# Side-chain replacements in a minibinder against a bacterial DUF4397 protein

The target was a bacterial DUF4397 domain-containing protein, and the sequence used here may be just one domain of it.

Target sequence: MAFPLYTAPRNGLNNASAFQVSGIPYITGAVGALSGVELRFQFPFVSRSITVINRAATDIRIYFNSSTSGRVITGSHYITLSEARDSITMNVKAKEIYVMPIAGAGDFEIYAELTTIRADEMFTLTGSGLTQ

The site lay mostly on the target's β-strands, chiefly I24 to A33 and E38 to Q42. Target loops added L34, G36 and V37, the pair P44 and F45, the polar stretch S66 to T68, and R118. Nothing was measured in a laboratory: every structure and every outcome came from a computer prediction.

Starting minibinder, 94 residues: GYKFTFRNAQLLPDEKPELTIEFSFDGDKLNLKVEKDKNVEVEIDGNTVIWKYEDDGEDYEATITITKDDDGRPLIDILPSDNMPGILVSFEKQ

Predicted starting complex, target first:
Amino acid sequence: MAFPLYTAPRNGLNNASAFQVSGIPYITGAVGALSGVELRFQFPFVSRSITVINRAATDIRIYFNSSTSGRVITGSHYITLSEARDSITMNVKAKEIYVMPIAGAGDFEIYAELTTIRADEMFTLTGSGLTQ
Amino acid sequence: GYKFTFRNAQLLPDEKPELTIEFSFDGDKLNLKVEKDKNVEVEIDGNTVIWKYEDDGEDYEATITITKDDDGRPLIDILPSDNMPGILVSFEKQ
């Protein structure tokens, strides 16, 4: 009896088709988020895209690994949205996103298009441009 | 301290928050107070709050973990269950 060497893989991080189909909508966000408090929004599945919409005229920082341990370099490893209705859409695979308001209370919305790849199959993003 | 409220993002716009968490740190000690609606179940284990509720035959769950780094800055970590389409967070000014 021949034992198969491979099980047919589930959709995974390297399967292009998992990221080409329509994603499952996932909406989150915060109202009155405190300046200097880091919010980590974990997704149940890996994203194919993430949109963040600033709803206040205060700065929000958007990044993909925690800044509370000093791992995110100030001025280098985050994107800032500064005006009400500023938005960014990022076509990225991620299991989480961090948002932190600066110099005022933050209002923001997050829209993610999720794949069917479970978040526990995704590694924590590190390295050049993401961490020290 | 800090006070914030969680609700399911798919609830109608006029629905009340279903879970309110108030926390503070006294040194490294987390002080945690949870207020909830009667139809919400809450499990608290140290710095982790698990809220559960049922709506229209579906069971929903979210895990909220509150930590701080070595500099004392808080991190609020929000993990919904697979079937929950999102969570809205409202912070109350104190």

Two binder strands made most of the initial contacts. In strand 7, P74, I76 and I78 formed backbone hydrogen bonds with target E38, R40 and Q42. In strand 8, V89 and F91 paired in the same way with target G29 and V31. Each round made two replacements in the current lead, the best design up to that point.

Round 1. The replacements were D69→L in strand 6, where the aspartate lay against target T68, and D82→E in a loop, where the aspartate touched target F45 and formed a salt bridge with R118. The variant was a far better predicted binder and became the current lead. L69 rested on target E38, while E82 kept the old contacts and added target P44. Binder R73 also gained contacts with target G36 and S67. Removing a negative charge near target E38 may have helped, as may glutamate's longer reach, but this round could not separate the two.

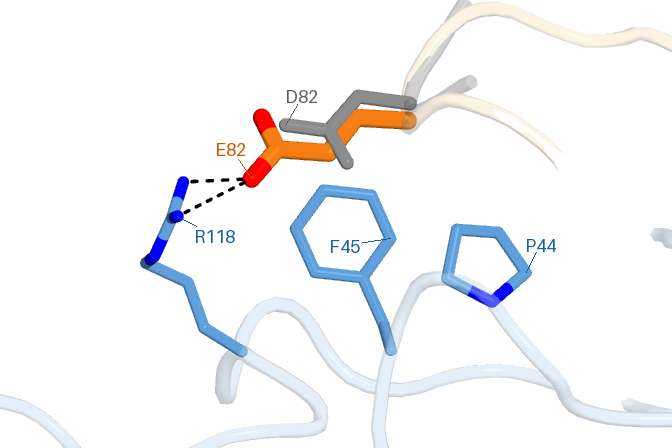
D82→E beside target P44, F45 and R118, with the old side chain in gray, the new one in orange and target residues in blue. The close-ups each come from a single predicted structure, whose polar contacts are dashed; the text goes by what most predictions agree on, which may be fewer bonds.

Round 2. P80→A changed a strand 7 proline that sat against target Y26 and P44, and S90→K changed a strand 8 serine that only grazed target V31. The pair was predicted to weaken binding and was dropped. A80 hardly reached either former partner, and K90 remained marginal. The loss of the proline ring's nonpolar contact with the tyrosine was a plausible cause.

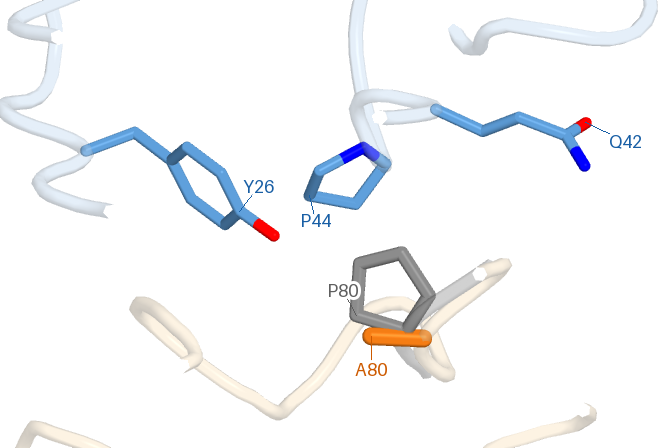
P80→A with target Y26, Q42 and P44.

Round 3. I78→L was combined with S90→I. I78 had bonded to the backbone of target R40 and Q42 and leaned on F41, whereas S90 only brushed target V31. Predicted binding fell sharply, and the lead stood. The variant could not be placed reliably on the target, so there were no contacts to interpret. Leucine generally favors strands less than β-branched isoleucine does, but either replacement could have been responsible.

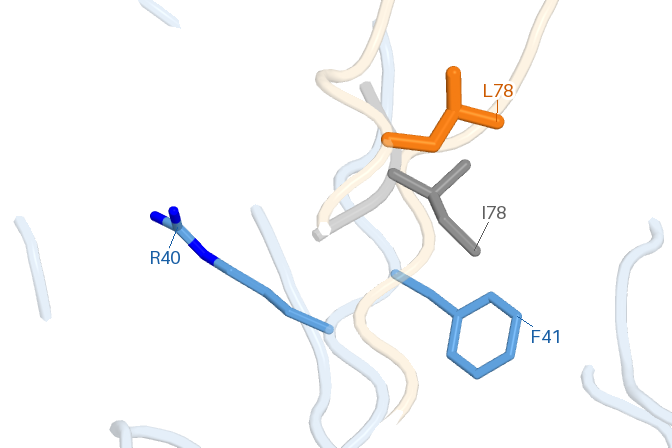
I78→L near target R40 and F41, with the variant laid onto the earlier design's pose.

Round 4. L69→Y and I76→F introduced aromatic rings where L69 had met target E38 and I76 had nestled against target V37 and L39. This was a much poorer predicted binder and was set aside. Its position on the target was uncertain. The rings may have been too bulky for spaces that suited aliphatic side chains.

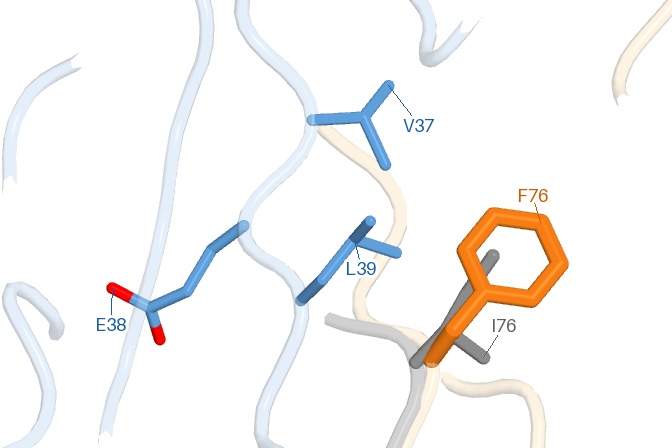
I76→F with target V37, E38 and L39.

Round 5. D70→T replaced a loop aspartate that hydrogen-bonded to target S69. D77→Q replaced one in strand 7 that lay along target R40, formed a salt bridge with it and hydrogen-bonded to Q42. Together they were predicted to weaken binding greatly, and neither was kept. No dependable model of the complex emerged. Neutral glutamine cannot form a salt bridge, which made the lost pairing with target R40 a reasonable suspect.

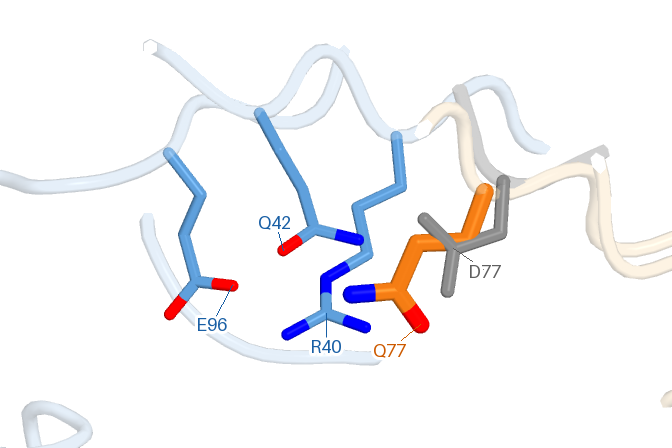
D77→Q near target R40, Q42 and E96, with the variant superimposed on the earlier design's pose.

Round 6. Two loop prolines were exchanged through P13→L and P85→K. P13 had no consistent target contact, and P85 only skimmed target Y26 and I27. The result was a better predicted binder and took over as the current lead. L13 still had no steady partner, but K85 formed a backbone hydrogen bond with target I27. Binder R73 gained contact with target M100, binder F91 reached target V37, and binder I87 took over from I78 against target F41. Proline lacks a backbone NH and restricts the chain, so its removal at position 85 may have let the strand pairing extend, although a contribution from L13 was not excluded.

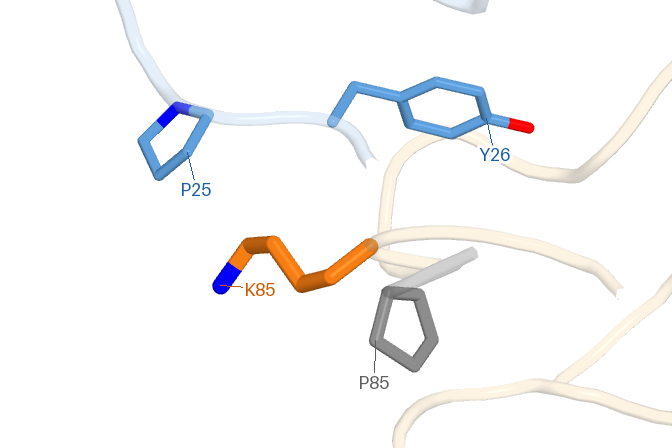
P85→K with target P25 and Y26.

Round 7. L69→E altered the leucine that now touched target E38 and T68, and S90→N altered the serine at the edge of target V31. Binding was predicted to weaken, so the lead was retained. E69 kept both contacts and added hydrogen bonds to target S66 and T68, but it brought a negative charge close to target E38. N90 stayed peripheral. Repulsion between the two carboxylates probably outweighed the new bonds.

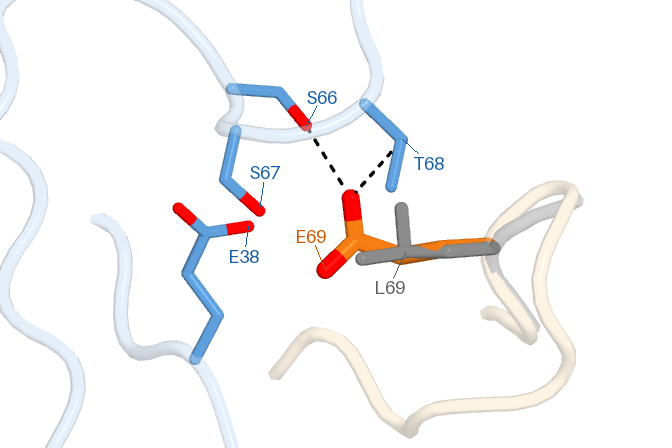
L69→E among target E38, S66, S67 and T68.

Round 8. E82→H came with I87→E. E82 had engaged target P44, F45 and R118, while I87, in strand 8, hydrogen-bonded through its backbone to target T28 and G29 and rested on F41. The variant was a far poorer predicted binder and was discarded. H82 lost the salt bridge, E87 scarcely met the target, and the bond from binder K85 to target I27 disappeared. Losing a charge pair while putting a carboxylate in a hydrophobic position likely loosened this whole region.

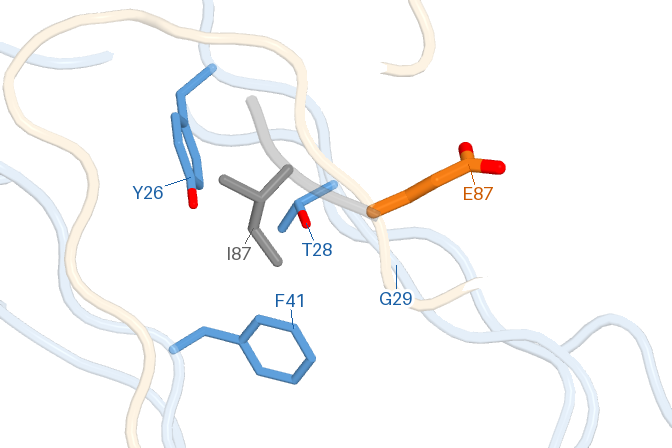
I87→E with target Y26, T28, G29 and F41.

Round 9. D70→Y changed an aspartate that by now only grazed target T68, and E82→P changed the glutamate that met target P44, F45 and R118. Predicted binding declined, leaving the lead in place. Y70 settled against target T68, and P82 kept target F45 but lost P44 and the salt bridge. The added packing apparently did not make up for the missing charge pair.

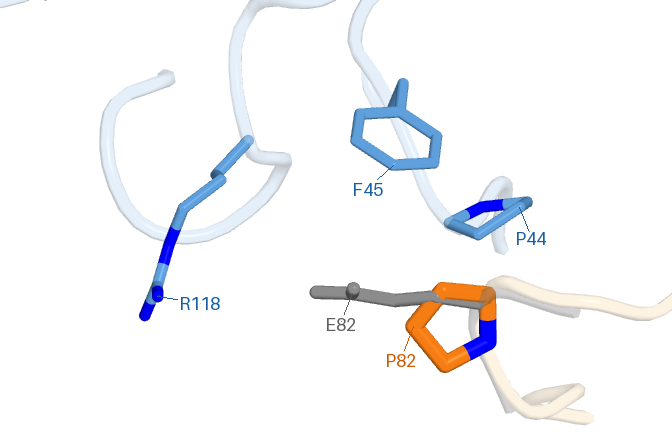
E82→P with target P44, F45 and R118.

Round 10. I76→A shortened the side chain lying on target V37 and L39, while S81→R lengthened a loop residue in faint contact with target P44. These replacements were predicted to weaken binding severely and were not carried forward. A76 preserved the backbone bonds to target E38 and R40 but lost the side-chain packing, and R81 found no stable partner. This suggested that strand pairing needed hydrophobic contact alongside it. Together with round 4, it pointed to a medium-sized side chain at position 76.

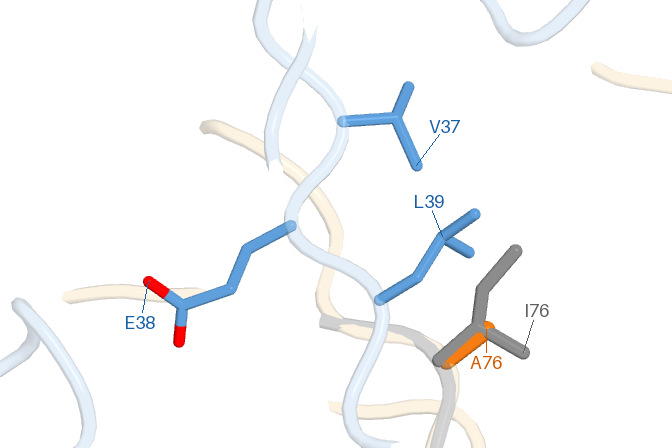
I76→A with target V37, E38 and L39.

Round 11. L69→I reshaped the residue against target E38 and T68, and E82→G removed the side chain facing target P44, F45 and R118. A much poorer predicted binder resulted, and the lead held. I69 touched only target T68, and G82 made no lasting contact. Binder I87 and F91 also lost their packing on target F41 and V37, respectively. A flexible glycine without a salt bridge may have released the loop, though the change at position 69 could also have counted.

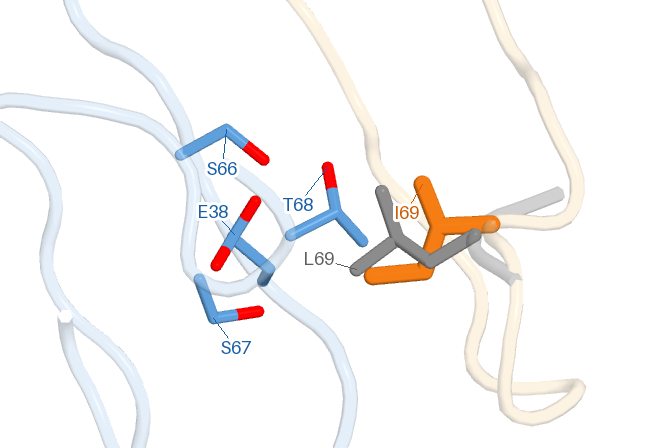
L69→I among target E38, S66, S67 and T68.

Round 12. Two leucines were replaced, by L79→Y and L88→K. L79, in strand 7, lay on target Q42, and L88, in strand 8, lightly brushed target G29, A30 and V31. Predicted binding was essentially unchanged, so the lead remained. Y79 still lay on target Q42 and K88 made only glancing contacts, while a backbone bond from binder I87 shifted from target G29 to I27. Both positions seemed able to accept quite different chemistry.

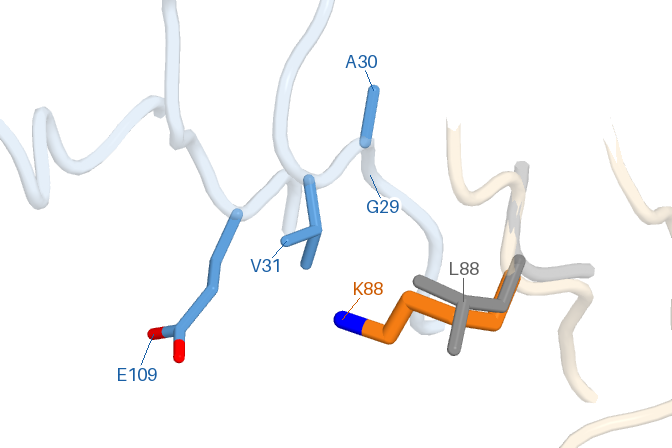
L88→K with target G29, A30, V31 and E109.

Round 13. P80→L replaced the proline against target Y26, and L88→I replaced the leucine skimming target G29 to V31. The pair was predicted to weaken binding by a wide margin and was rejected. L80 still touched target Y26 and I88 hardly touched anything, but binder I87 lost its backbone bond to target G29 and its packing on F41. Strand 8 may have been displaced. As in round 2, the shape of proline 80 may also have mattered.

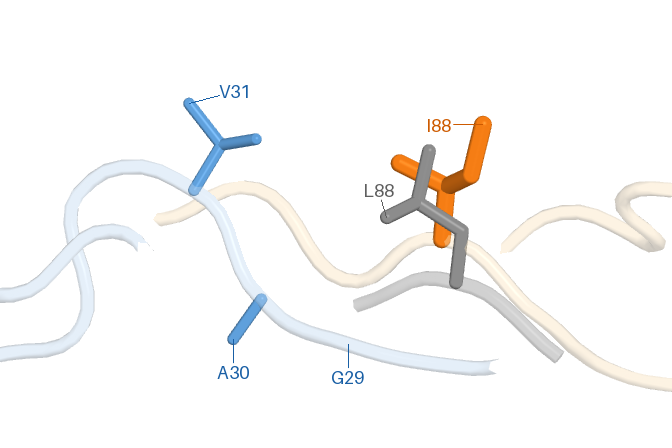
L88→I with target G29, A30 and V31.

Round 14. L88→I was tried again, this time with P74→L. P74 had rested on target V37 and bonded to the backbone of E38, while L88 had only its light contacts with target G29 to V31. The variant was a poorer predicted binder and was not adopted. L74 reproduced the proline's contacts and I88 met target T28, but binder Y2 and F91 both lost target V37. Disturbed packing around that valine was one possible reason, and the replacement shared with round 13 was another.

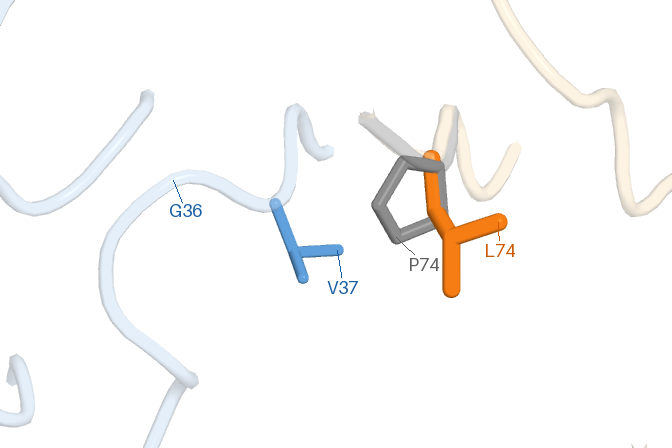
P74→L with target G36 and V37.

Round 15. R73→K and E82→D each conserved a charge. R73, in strand 7, had touched target G36 and M100 and hydrogen-bonded to S67, while E82 contacted target P44, F45 and R118. Predicted binding stayed about level, and the lead was kept. K73 retained only target G36, and D82 held target F45 and the salt bridge to R118. Charge therefore seemed more important than length at position 82, which hinted that D69→L had been the larger contributor in round 1.

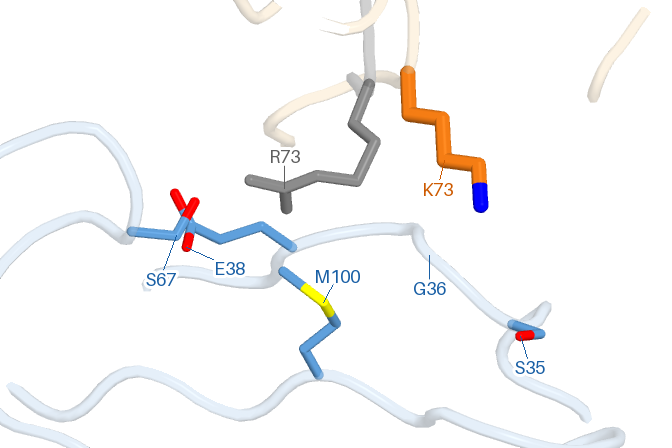
R73→K with target S35, G36, E38, S67 and M100.

Round 16. E92→I and K93→P changed two loop residues just beyond strand 8, neither in steady contact with the target. They were predicted to strengthen binding, and the variant became the current lead. The new residues made no steady contact either, so the contacts did not explain the gain.

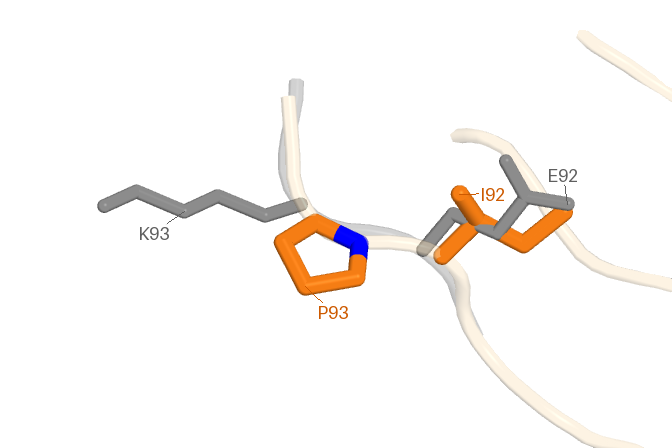
E92→I and K93→P, with no target residue close enough to be drawn.

Round 17. L79→K and S90→K put lysines where a leucine had lain on target Q42 and a serine had grazed target V31. The variant was a comparable predicted binder and did not displace the lead. K79 kept the contact with target Q42 and K90 lay against target V31, presumably through their hydrocarbon stems. The tolerance of S90→K here suggested that P80→A had driven the loss in round 2.

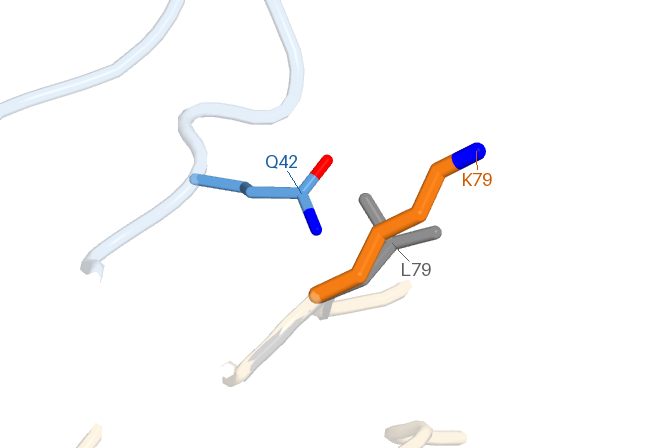
L79→K with target Q42.

The best design overall came from round 16 and was a far better predicted binder than the start, with a confidently modelled interface. It carried D69→L, D82→E, P13→L, P85→K, E92→I and K93→P.

Final sequence: GYKFTFRNAQLLLDEKPELTIEFSFDGDKLNLKVEKDKNVEVEIDGNTVIWKYEDDGEDYEATITITKLDDGRPLIDILPSENMKGILVSFIPQ

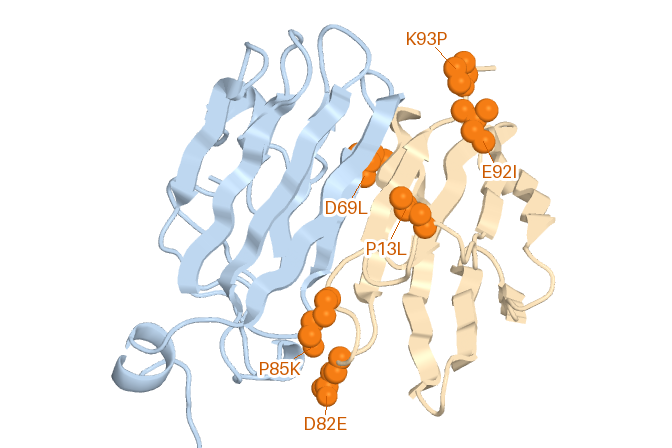
The whole final complex, with the target in pale blue, the binder in pale orange and the side chains that differ from the start as orange spheres.

The predictions favored a binder that paired its backbone with two target strands: binder positions 74, 76 and 78 along target E38 to Q42, and binder positions 85, 87, 89 and 91 along target I27 to V31. Hydrophobic side chains supported this pairing, with binder I76 on target V37 and L39, binder I87 on target F41, binder P80 on target Y26, and the binder's F91, never varied, on target G32, A33, V37 and L39. The favored designs also kept isoleucine at 78, aspartate at 77 opposite target R40, and either acidic residue at 82 opposite target R118. Leucine suited position 69 beside target E38, and lysine in place of proline appeared to suit 85. Position 79 was comparatively permissive, and 88 and 90 accepted lysine.

Because replacements came in pairs, these preferences remained inferences. Within that limit, the predictions argued against a negative charge at binder position 69 or 87, a much smaller or larger side chain at 76, isoleucine at 88, the loss of proline at 80, and the removal of the acid at 77 or 82.